# Nanobody mutations against a DUF2218 protein

The target is a DUF2218 domain-containing protein from Alphaproteobacteria.

Target sequence: MSEPVTLLAEARVETPAASRYLAQLCKHWSHKFPETVFSPERGVVPFGEGRSATFEADAEGLTLRVAAPDLARLTRLEAVVAEHLTRFAARENLGGIAWTRLA

Starting nanobody binder, numbered sequentially along the chain: ELQLVESGGGLVQAGGSLTVSCAASGRGFSILAMAWSRQAPGKERELVAGIFDEGGTQYADTVKGRFTISRDNAKNTLYLQMNSLKPEDTAMYYCAAYAVRRGKRTGYQAYWGQGTQVTVSG

The predicted pose of the binder on its target:
């Protein structure tokens, strides 16, 4: 058992502006987490200590994934990512963001 | 374990060119992205350039037009071609990979090399 345990959660949001939200999210976090890397279709934010977010954009929507070493930190990441996306997408007025914990 | 080894650093005159490379080794990983970061004495580490598995690239504004990131997927080797070098480019250059072990329930993790020094004089 040499590998750390990582918990994962995923959400999918339908929007024609997925790439723009991806860029806003990654650019926002690149100030605090300068190793953030993104393109129009992909992004990764390494929050450290086993925590990360990844984003995938296509023409129909944005897939959000978060990873953390325990449930408390996972739940916090879910909330933080959802809050930021909701703020950036305020004019589109996205519906609730539903997270699915992955096995 | 995924290991990254940088090479190609050295001393170069201002206006010159240098290529640094990073060899990734390890079986059973899916690599989403690779990147070059750098850290100069007394400064924070900063992203220089990144490249995704599908070929999308990102560059820091301070290096756009002068540096080119590329990747040879067959050799699992990352390159940074640095042209028109300035004394301000002097730093330790680190290779990073954002990867997940296949068959494991993990998120993408960052793997780092030990760095290669680039020194630009003049």
């Amino acid at each position: 058992m040499s590998e750390p345990v990582t918990l994962l959660a995923e959400a999918r949001v339908e929007t024609p502006a997925a790439s723009r939200y991806l860029a806003q999210l990654c650019k926002h976090w690149s100030h605090k987490f300068p190793e953030t890397v993104f393109s129009p279709e992909r992004g990764v934010v390494p929050f450290g200590e086993g925590r990360s977010a990844t984003f995938e954009a296509d023409a129909e929507g944005l897939t959000l994934r978060v990873a953390a070493p325990d449930l408390a930190r996972l739940t916090r990441l879910e909330a933080v990512v959802a809050e930021h996306l909701t703020r950036f997408a305020a004019r589109e007025n996205l519906g609730g963001i539903a997270w699915t914990r992955l096995a | 374990e995924l290991q990254l080894v940088e090479s190609g650093g050295g001393l170069v005159q201002a206006g010159g060119s240098l290529t640094v490379s990073c060899a990734a080794s390890g079986r059973g990983f899916s690599i989403l992205a690779m990147a070059w970061s750098r850290q100069a004495p007394g400064k924070e580490r900063e992203l220089v350039a990144g490249i995704f598995d599908e070929g999308g690239t990102q560059y820091a504004d301070t290096v756009k037009g002068r540096f080119t990131i590329s990747r040879d997927n067959a050799k699992n080797t990352l390159y940074l071609q640095m042209n028109s070098l300035k004394p301000e480019d002097t730093a330790m250059y680190y290779c990073a990979a954002y990867a997940v072990r296949r068959g494991k329930r993990t998120g993408y993790q960052a793997y780092w090399g030990q760095g290669t020094q680039v020194t630009v004089s003049g």

All structures and binding effects here are predicted by computation, not measured in a laboratory.

1. Q: Is mutating the binder's phenylalanine 52 to threonine and glutamine 58 to valine favourable or unfavourable for binding? A: Unfavourable, by prediction. In the binder's CDR2 loop, Phe52 rests against target Val37, Phe38, Ser39 and Arg42, while Gln58 hydrogen-bonds to that Phe38's backbone. The candidate cannot be placed reliably, plausibly because threonine covers less surface and valine's side chain cannot hydrogen-bond. The starting design remains the incumbent, the best so far.

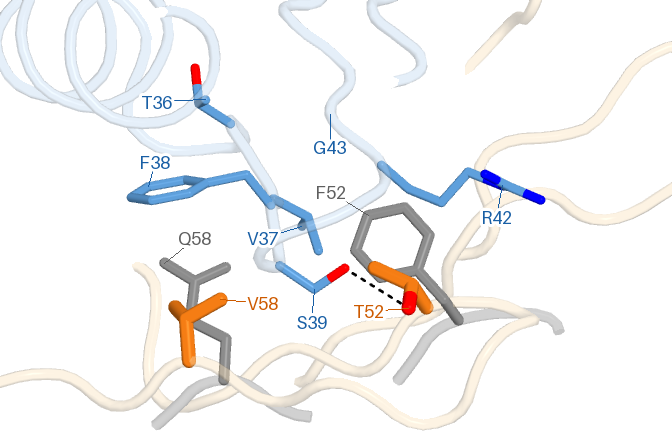
Phenylalanine 52 to threonine and glutamine 58 to valine (old side chains gray, new orange), with target Val37 and Phe38 in blue. Dashes in these pictures mark polar contacts in a single prediction; the description keeps to bonds found in a majority of the models.

2. Q: Does mutating leucine 32 to methionine, aspartate 53 to glutamate and tyrosine 98 to serine leave affinity intact? A: No, predicted affinity drops sharply. Binder Leu32 and Asp53 meet target Arg42, the latter through a salt bridge. In CDR3, Tyr98 covers target Val37, Val44 and Pro46 and hydrogen-bonds to the backbone of target Glu35. No dependable pose emerges, and the lost ring is one likely cause.

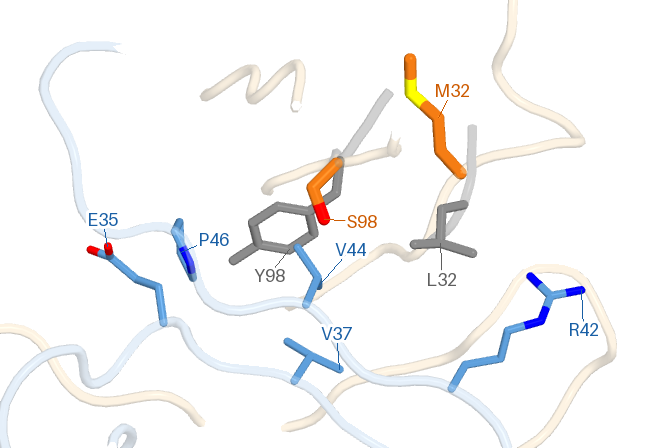
Tyrosine 98 to serine and leucine 32 to methionine, superimposed near target Val37, Arg42 and Val44.

3. Q: How would you describe the impact on binding of glycine 50 to arginine, phenylalanine 52 to leucine and glycine 107 to leucine? A: Strongly negative, the prediction suggests. Binder Gly50 grazes target Val37, and binder Gly107 grazes target Thr6, Leu8 and Ala67. Long side chains may not fit there, and Leu52 lacks the aromatic face, but the new arrangement is uncertain.

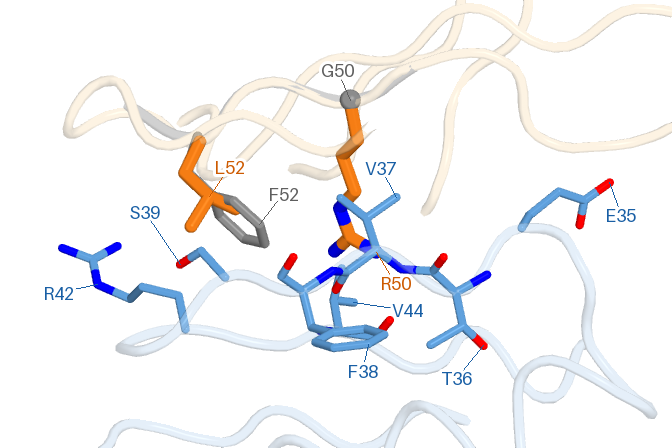
Phenylalanine 52 to leucine and glycine 50 to arginine, superimposed near target Val37 and Phe38.

4. Q: Any binding penalty from glutamate 54 to aspartate, arginine 105 to asparagine and threonine 106 to tyrosine? A: None; it's a predicted bonus. Binder Glu54 hydrogen-bonds to target Ser39 but sits near the like-charged Glu41; the shorter Asp54 instead forms a salt bridge with target Arg42. In CDR3, position 105 releases target Ala103, while the larger Tyr106 trades target Thr6 for Leu8, Arg65 and Leu102. Binder Phe52 also gains target Gly43 and Val44. Credit cannot be divided, and all three mutations enter the incumbent.

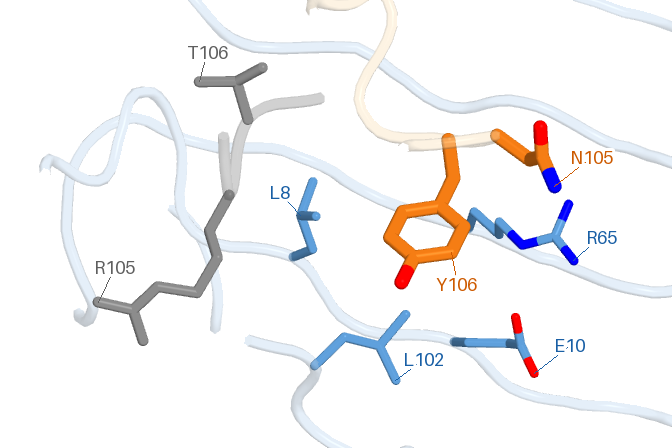
Threonine 106 to tyrosine and arginine 105 to asparagine, superimposed near target Leu8, Arg65 and Leu102.

5. Q: State whether mutating aspartate 54 to tyrosine, glycine 107 to tryptophan and tyrosine 108 to threonine is favourable or unfavourable. A: Very unfavourable for modelled binding, with no trustworthy pose. Position 54 loses the charge that pairs with target Arg42, and tryptophan may crowd target Leu8 and Ala67. Binder Tyr108 lies against target Thr54, and its ring may steady its backbone hydrogen bond to target Ser52.

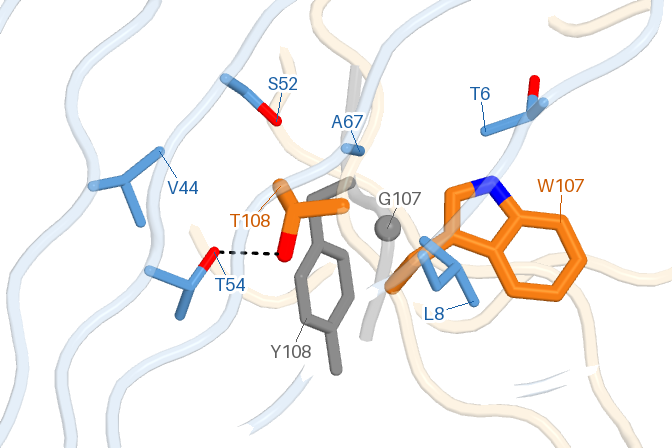
Tyrosine 108 to threonine and glycine 107 to tryptophan, with target Leu8, Ser52 and Thr54.

6. Q: Is affinity intact after glycine 56 to lysine and threonine 57 to histidine? A: No, computed affinity drops. Both original CDR2 residues only skim the target. Lys56 gains contact with target Ser39 and a salt bridge to Glu41, while His57 finds no lasting partner. Binder Gln58 reaches target Val37, but framework Leu47 leaves it, and binder Phe52 loses target Gly43 and Val44. The lost packing apparently outweighs the new charge pair.

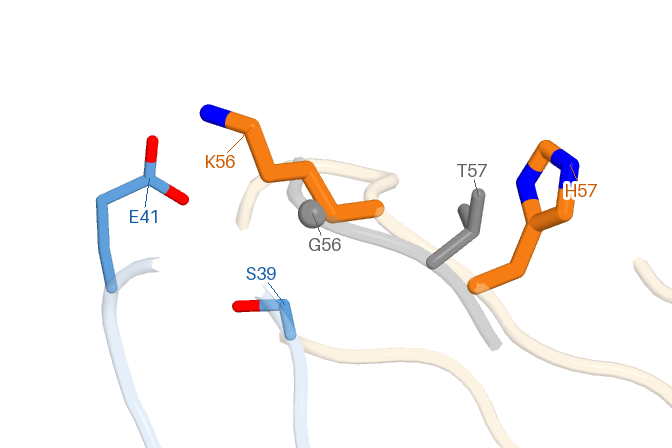
Glycine 56 to lysine and threonine 57 to histidine, with target Ser39 and Glu41.

7. Q: What impact on binding would you expect from glycine 56 to histidine, glutamine 58 to histidine and tyrosine 106 to methionine? A: A large negative one, as modelled. The candidate's placement is unresolved. His58 may miss glutamine's hydrogen bond to target Phe38, and flexible methionine may poorly replace a ring against target Leu8, Arg65 and Leu102.

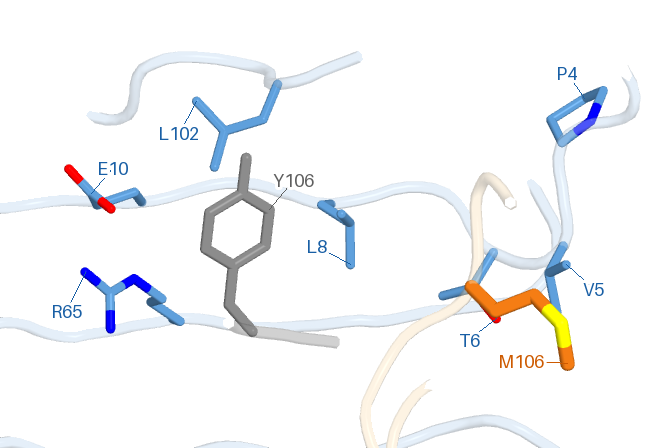
Tyrosine 106 to methionine, superimposed near target Leu8, Arg65 and Leu102.

8. Q: Any binding penalty from glycine 50 to phenylalanine, tyrosine 106 to leucine and tyrosine 108 to asparagine? A: Yes, a heavy predicted penalty. The mutations remove the CDR3 rings lying on target Leu8 and Thr54 and add bulk beside target Val37. Either could hurt, though no reliable structure is available to check.

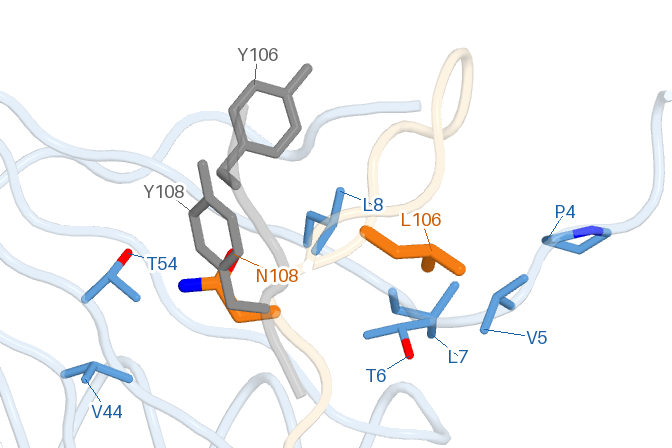
Tyrosine 108 to asparagine and tyrosine 106 to leucine, superimposed near target Leu8 and Thr54.

9. Q: Is mutating glutamine 58 to phenylalanine and glutamine 109 to valine favourable or unfavourable for binding? A: Favourable, by prediction. Position 58 exchanges its hydrogen bond to target Phe38 for nonpolar contact with Val37, a natural partner for a phenyl ring. Position 109 lets go of target Gly50. The binder shifts: its Tyr98 presses against target Glu35, its framework Trp112 hydrogen-bonds to that residue, its Asn105 meets target Thr6, and its Tyr106 leaves target Arg65. The gain may partly reflect this repositioning. Both mutations join the incumbent.

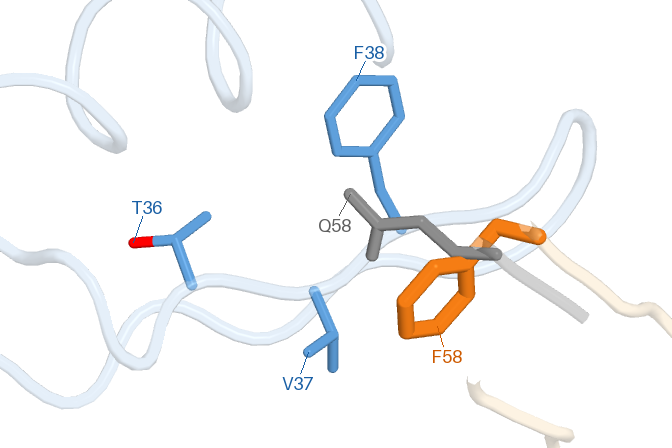
Glutamine 58 to phenylalanine, with target Thr36, Val37 and Phe38.

10. Q: Does mutating phenylalanine 52 to tyrosine, aspartate 53 to arginine and aspartate 54 to leucine leave affinity intact? A: No, predicted affinity falls steeply, and the pose is uncertain. Both aspartates pair with target Arg42, so removing them and adding a positive charge probably turns attraction into repulsion. Tyr52 also brings a hydroxyl into a closely packed site.

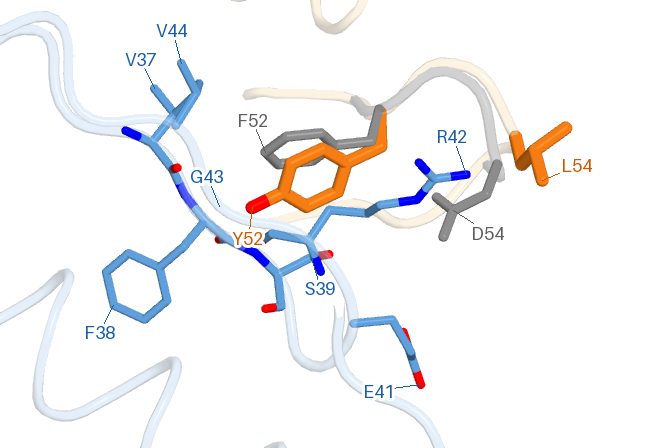
Phenylalanine 52 to tyrosine and aspartate 54 to leucine, superimposed near target Val37 and Arg42.

11. Q: How would you describe the impact of phenylalanine 52 to aspartate and glycine 56 to valine? A: Strongly negative for computed binding. No convincing complex forms. A small charged side chain probably cannot replace a ring against target Val37 and Val44, and valine may fit poorly where glycine brushes target Ser39.

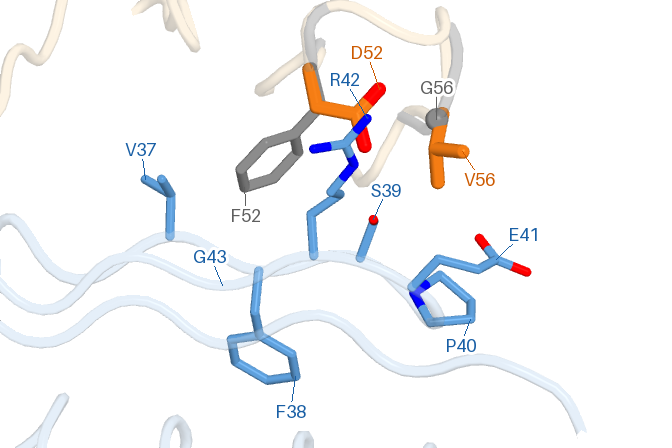
Phenylalanine 52 to aspartate and glycine 56 to valine, superimposed near target Val37, Ser39 and Arg42.

12. Q: Any binding penalty from phenylalanine 52 to isoleucine, phenylalanine 58 to tyrosine and glycine 107 to isoleucine? A: Yes, a large one is predicted. Both rings touching target Val37 are altered, and a branched side chain replaces the glycine near target Thr6, Ser52 and Ala67. Lost packing and crowding are plausible, but the new contacts are unknown.

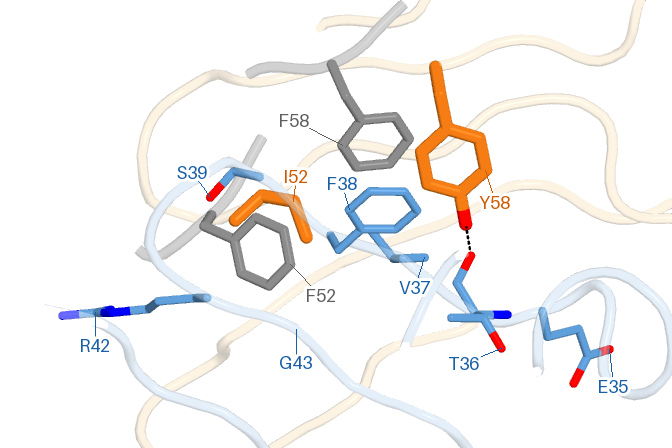
Phenylalanine 52 to isoleucine and phenylalanine 58 to tyrosine, with target Val37 and Phe38.

13. Q: State whether mutating arginine 101 to methionine, asparagine 105 to serine and tyrosine 106 to valine is favourable or unfavourable. A: Very unfavourable for predicted binding. In CDR3, neutral Met101 loses the salt bridge to target Glu3, shorter Ser105 loses the hydrogen bond to target Thr6's backbone, and Val106 no longer covers target Leu8. Binder Phe58 also leaves target Val37, and binder Tyr98 and Trp112 lose contacts with target Glu35, suggesting wider loosening.

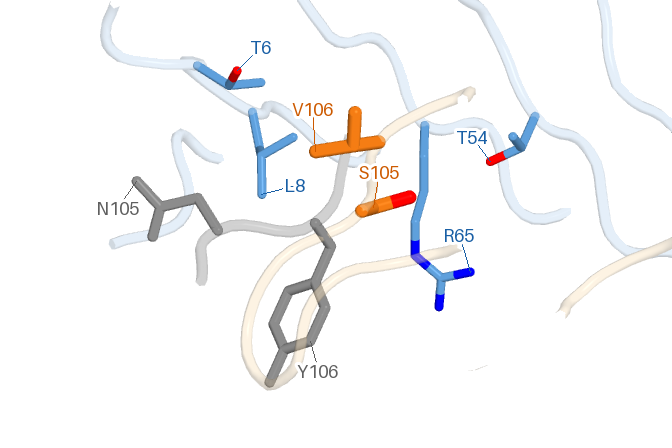
Asparagine 105 to serine and tyrosine 106 to valine, superimposed near target Thr6, Leu8 and Arg65.

14. Q: Is affinity intact after lysine 104 to arginine and glycine 107 to alanine? A: Predicted affinity actually increases. Position 104 gives up a salt bridge with target Glu3, but Arg104 lies against target Val5 and forms a backbone-to-backbone hydrogen bond with Thr6. The methyl of Ala107 seems small enough to fit, and the residue meets target Gly50 and Arg51. Binder Tyr106 gains a backbone hydrogen bond to target Thr6 as binder Asn105 eases away, and binder Asp54 now sits clear of target Glu41's like charge. The incumbent takes both mutations, their separate effects unknown.

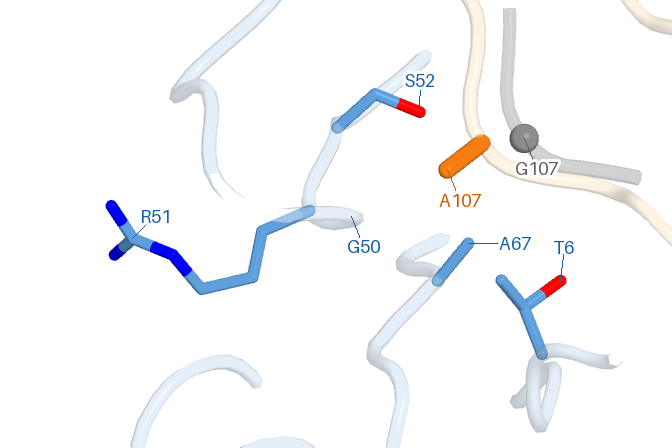
Glycine 107 to alanine, with target Gly50, Arg51 and Ser52.

15. Q: What is the impact on binding of phenylalanine 52 to tryptophan, aspartate 53 to phenylalanine and tyrosine 106 to phenylalanine? A: Strongly negative, as modelled, with no settled pose. Tryptophan may be too large for the site by target Val37 and Val44, and Phe53 cannot form a salt bridge with target Arg42. Any effect of losing the hydroxyl of binder Tyr106 is hidden among these changes.

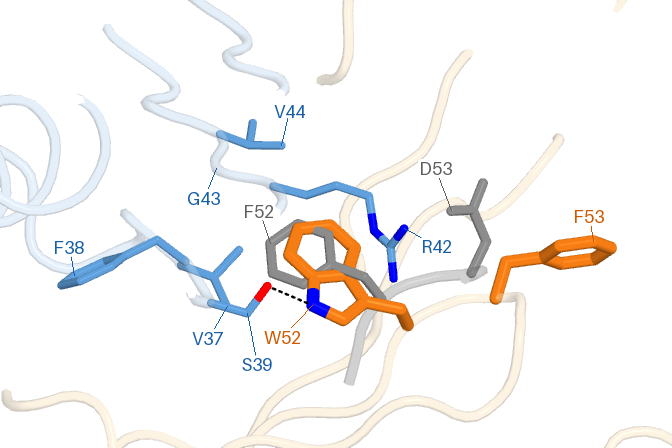
Phenylalanine 52 to tryptophan and aspartate 53 to phenylalanine, with target Val37, Arg42 and Val44.

16. Q: Any binding penalty from aspartate 54 to glutamine, phenylalanine 58 to tryptophan and asparagine 105 to aspartate? A: Yes, a severe predicted penalty. Neutral Gln54 loses the salt bridge to target Arg42, and Trp58 keeps target Phe38 but loses Val37. Position 105 still only brushes target Thr6, yet binder Arg104 detaches from target Val5 and Thr6, and binder Tyr108 loses its hydrogen bond to target Ser52. Both loops appear less well seated.

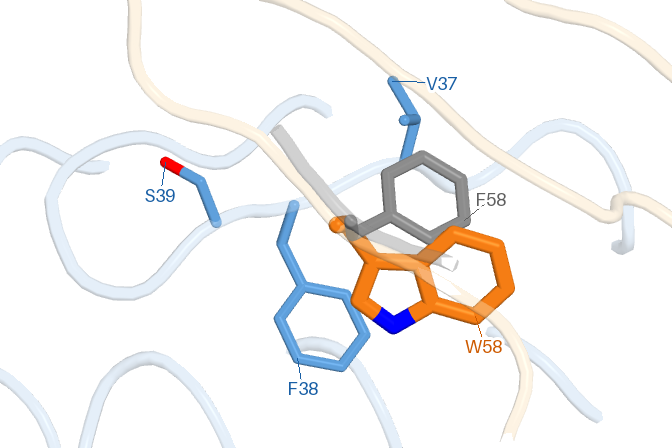
Phenylalanine 58 to tryptophan, with target Val37, Phe38 and Ser39.

Candidate 14 is the best design, with a confidently modelled interface and far better predicted binding than the start. It carries Asp54, Phe58, Arg104, Asn105, Tyr106, Ala107 and Val109.

Final sequence: ELQLVESGGGLVQAGGSLTVSCAASGRGFSILAMAWSRQAPGKERELVAGIFDDGGTFYADTVKGRFTISRDNAKNTLYLQMNSLKPEDTAMYYCAAYAVRRGRNYAYVAYWGQGTQVTVSG

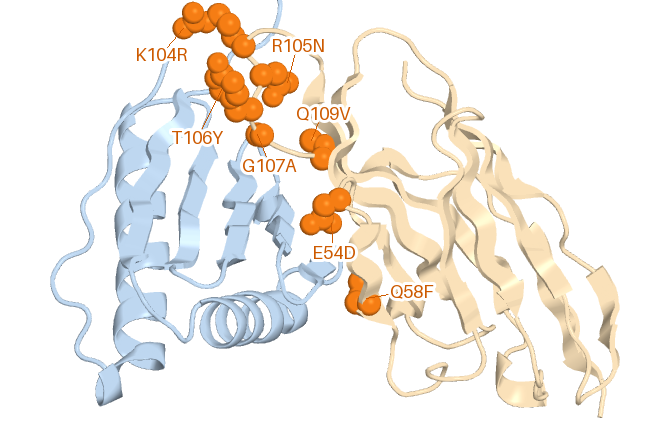
The final complex, with the target pale blue, the binder pale orange and side chains that differ from the start as orange spheres.

Because mutations always come in groups here, preferences at single positions are inferences. The predictions favour aromatic rings over the target's Val37 and Val44 patch: phenylalanine at binder positions 52 and 58, and tyrosine at 98. They also favour aspartates at 53 and 54 facing target Arg42.

In CDR3, they favour Arg104, Tyr106 and Tyr108, which combine packing with backbone hydrogen bonds to target Thr6 or Ser52, along with a small alanine at 107. They disfavour replacing binder Phe52, shrinking these tyrosines, removing the acidic pair, adding large side chains at 50 or 107, and gaining a salt bridge at the expense of central packing.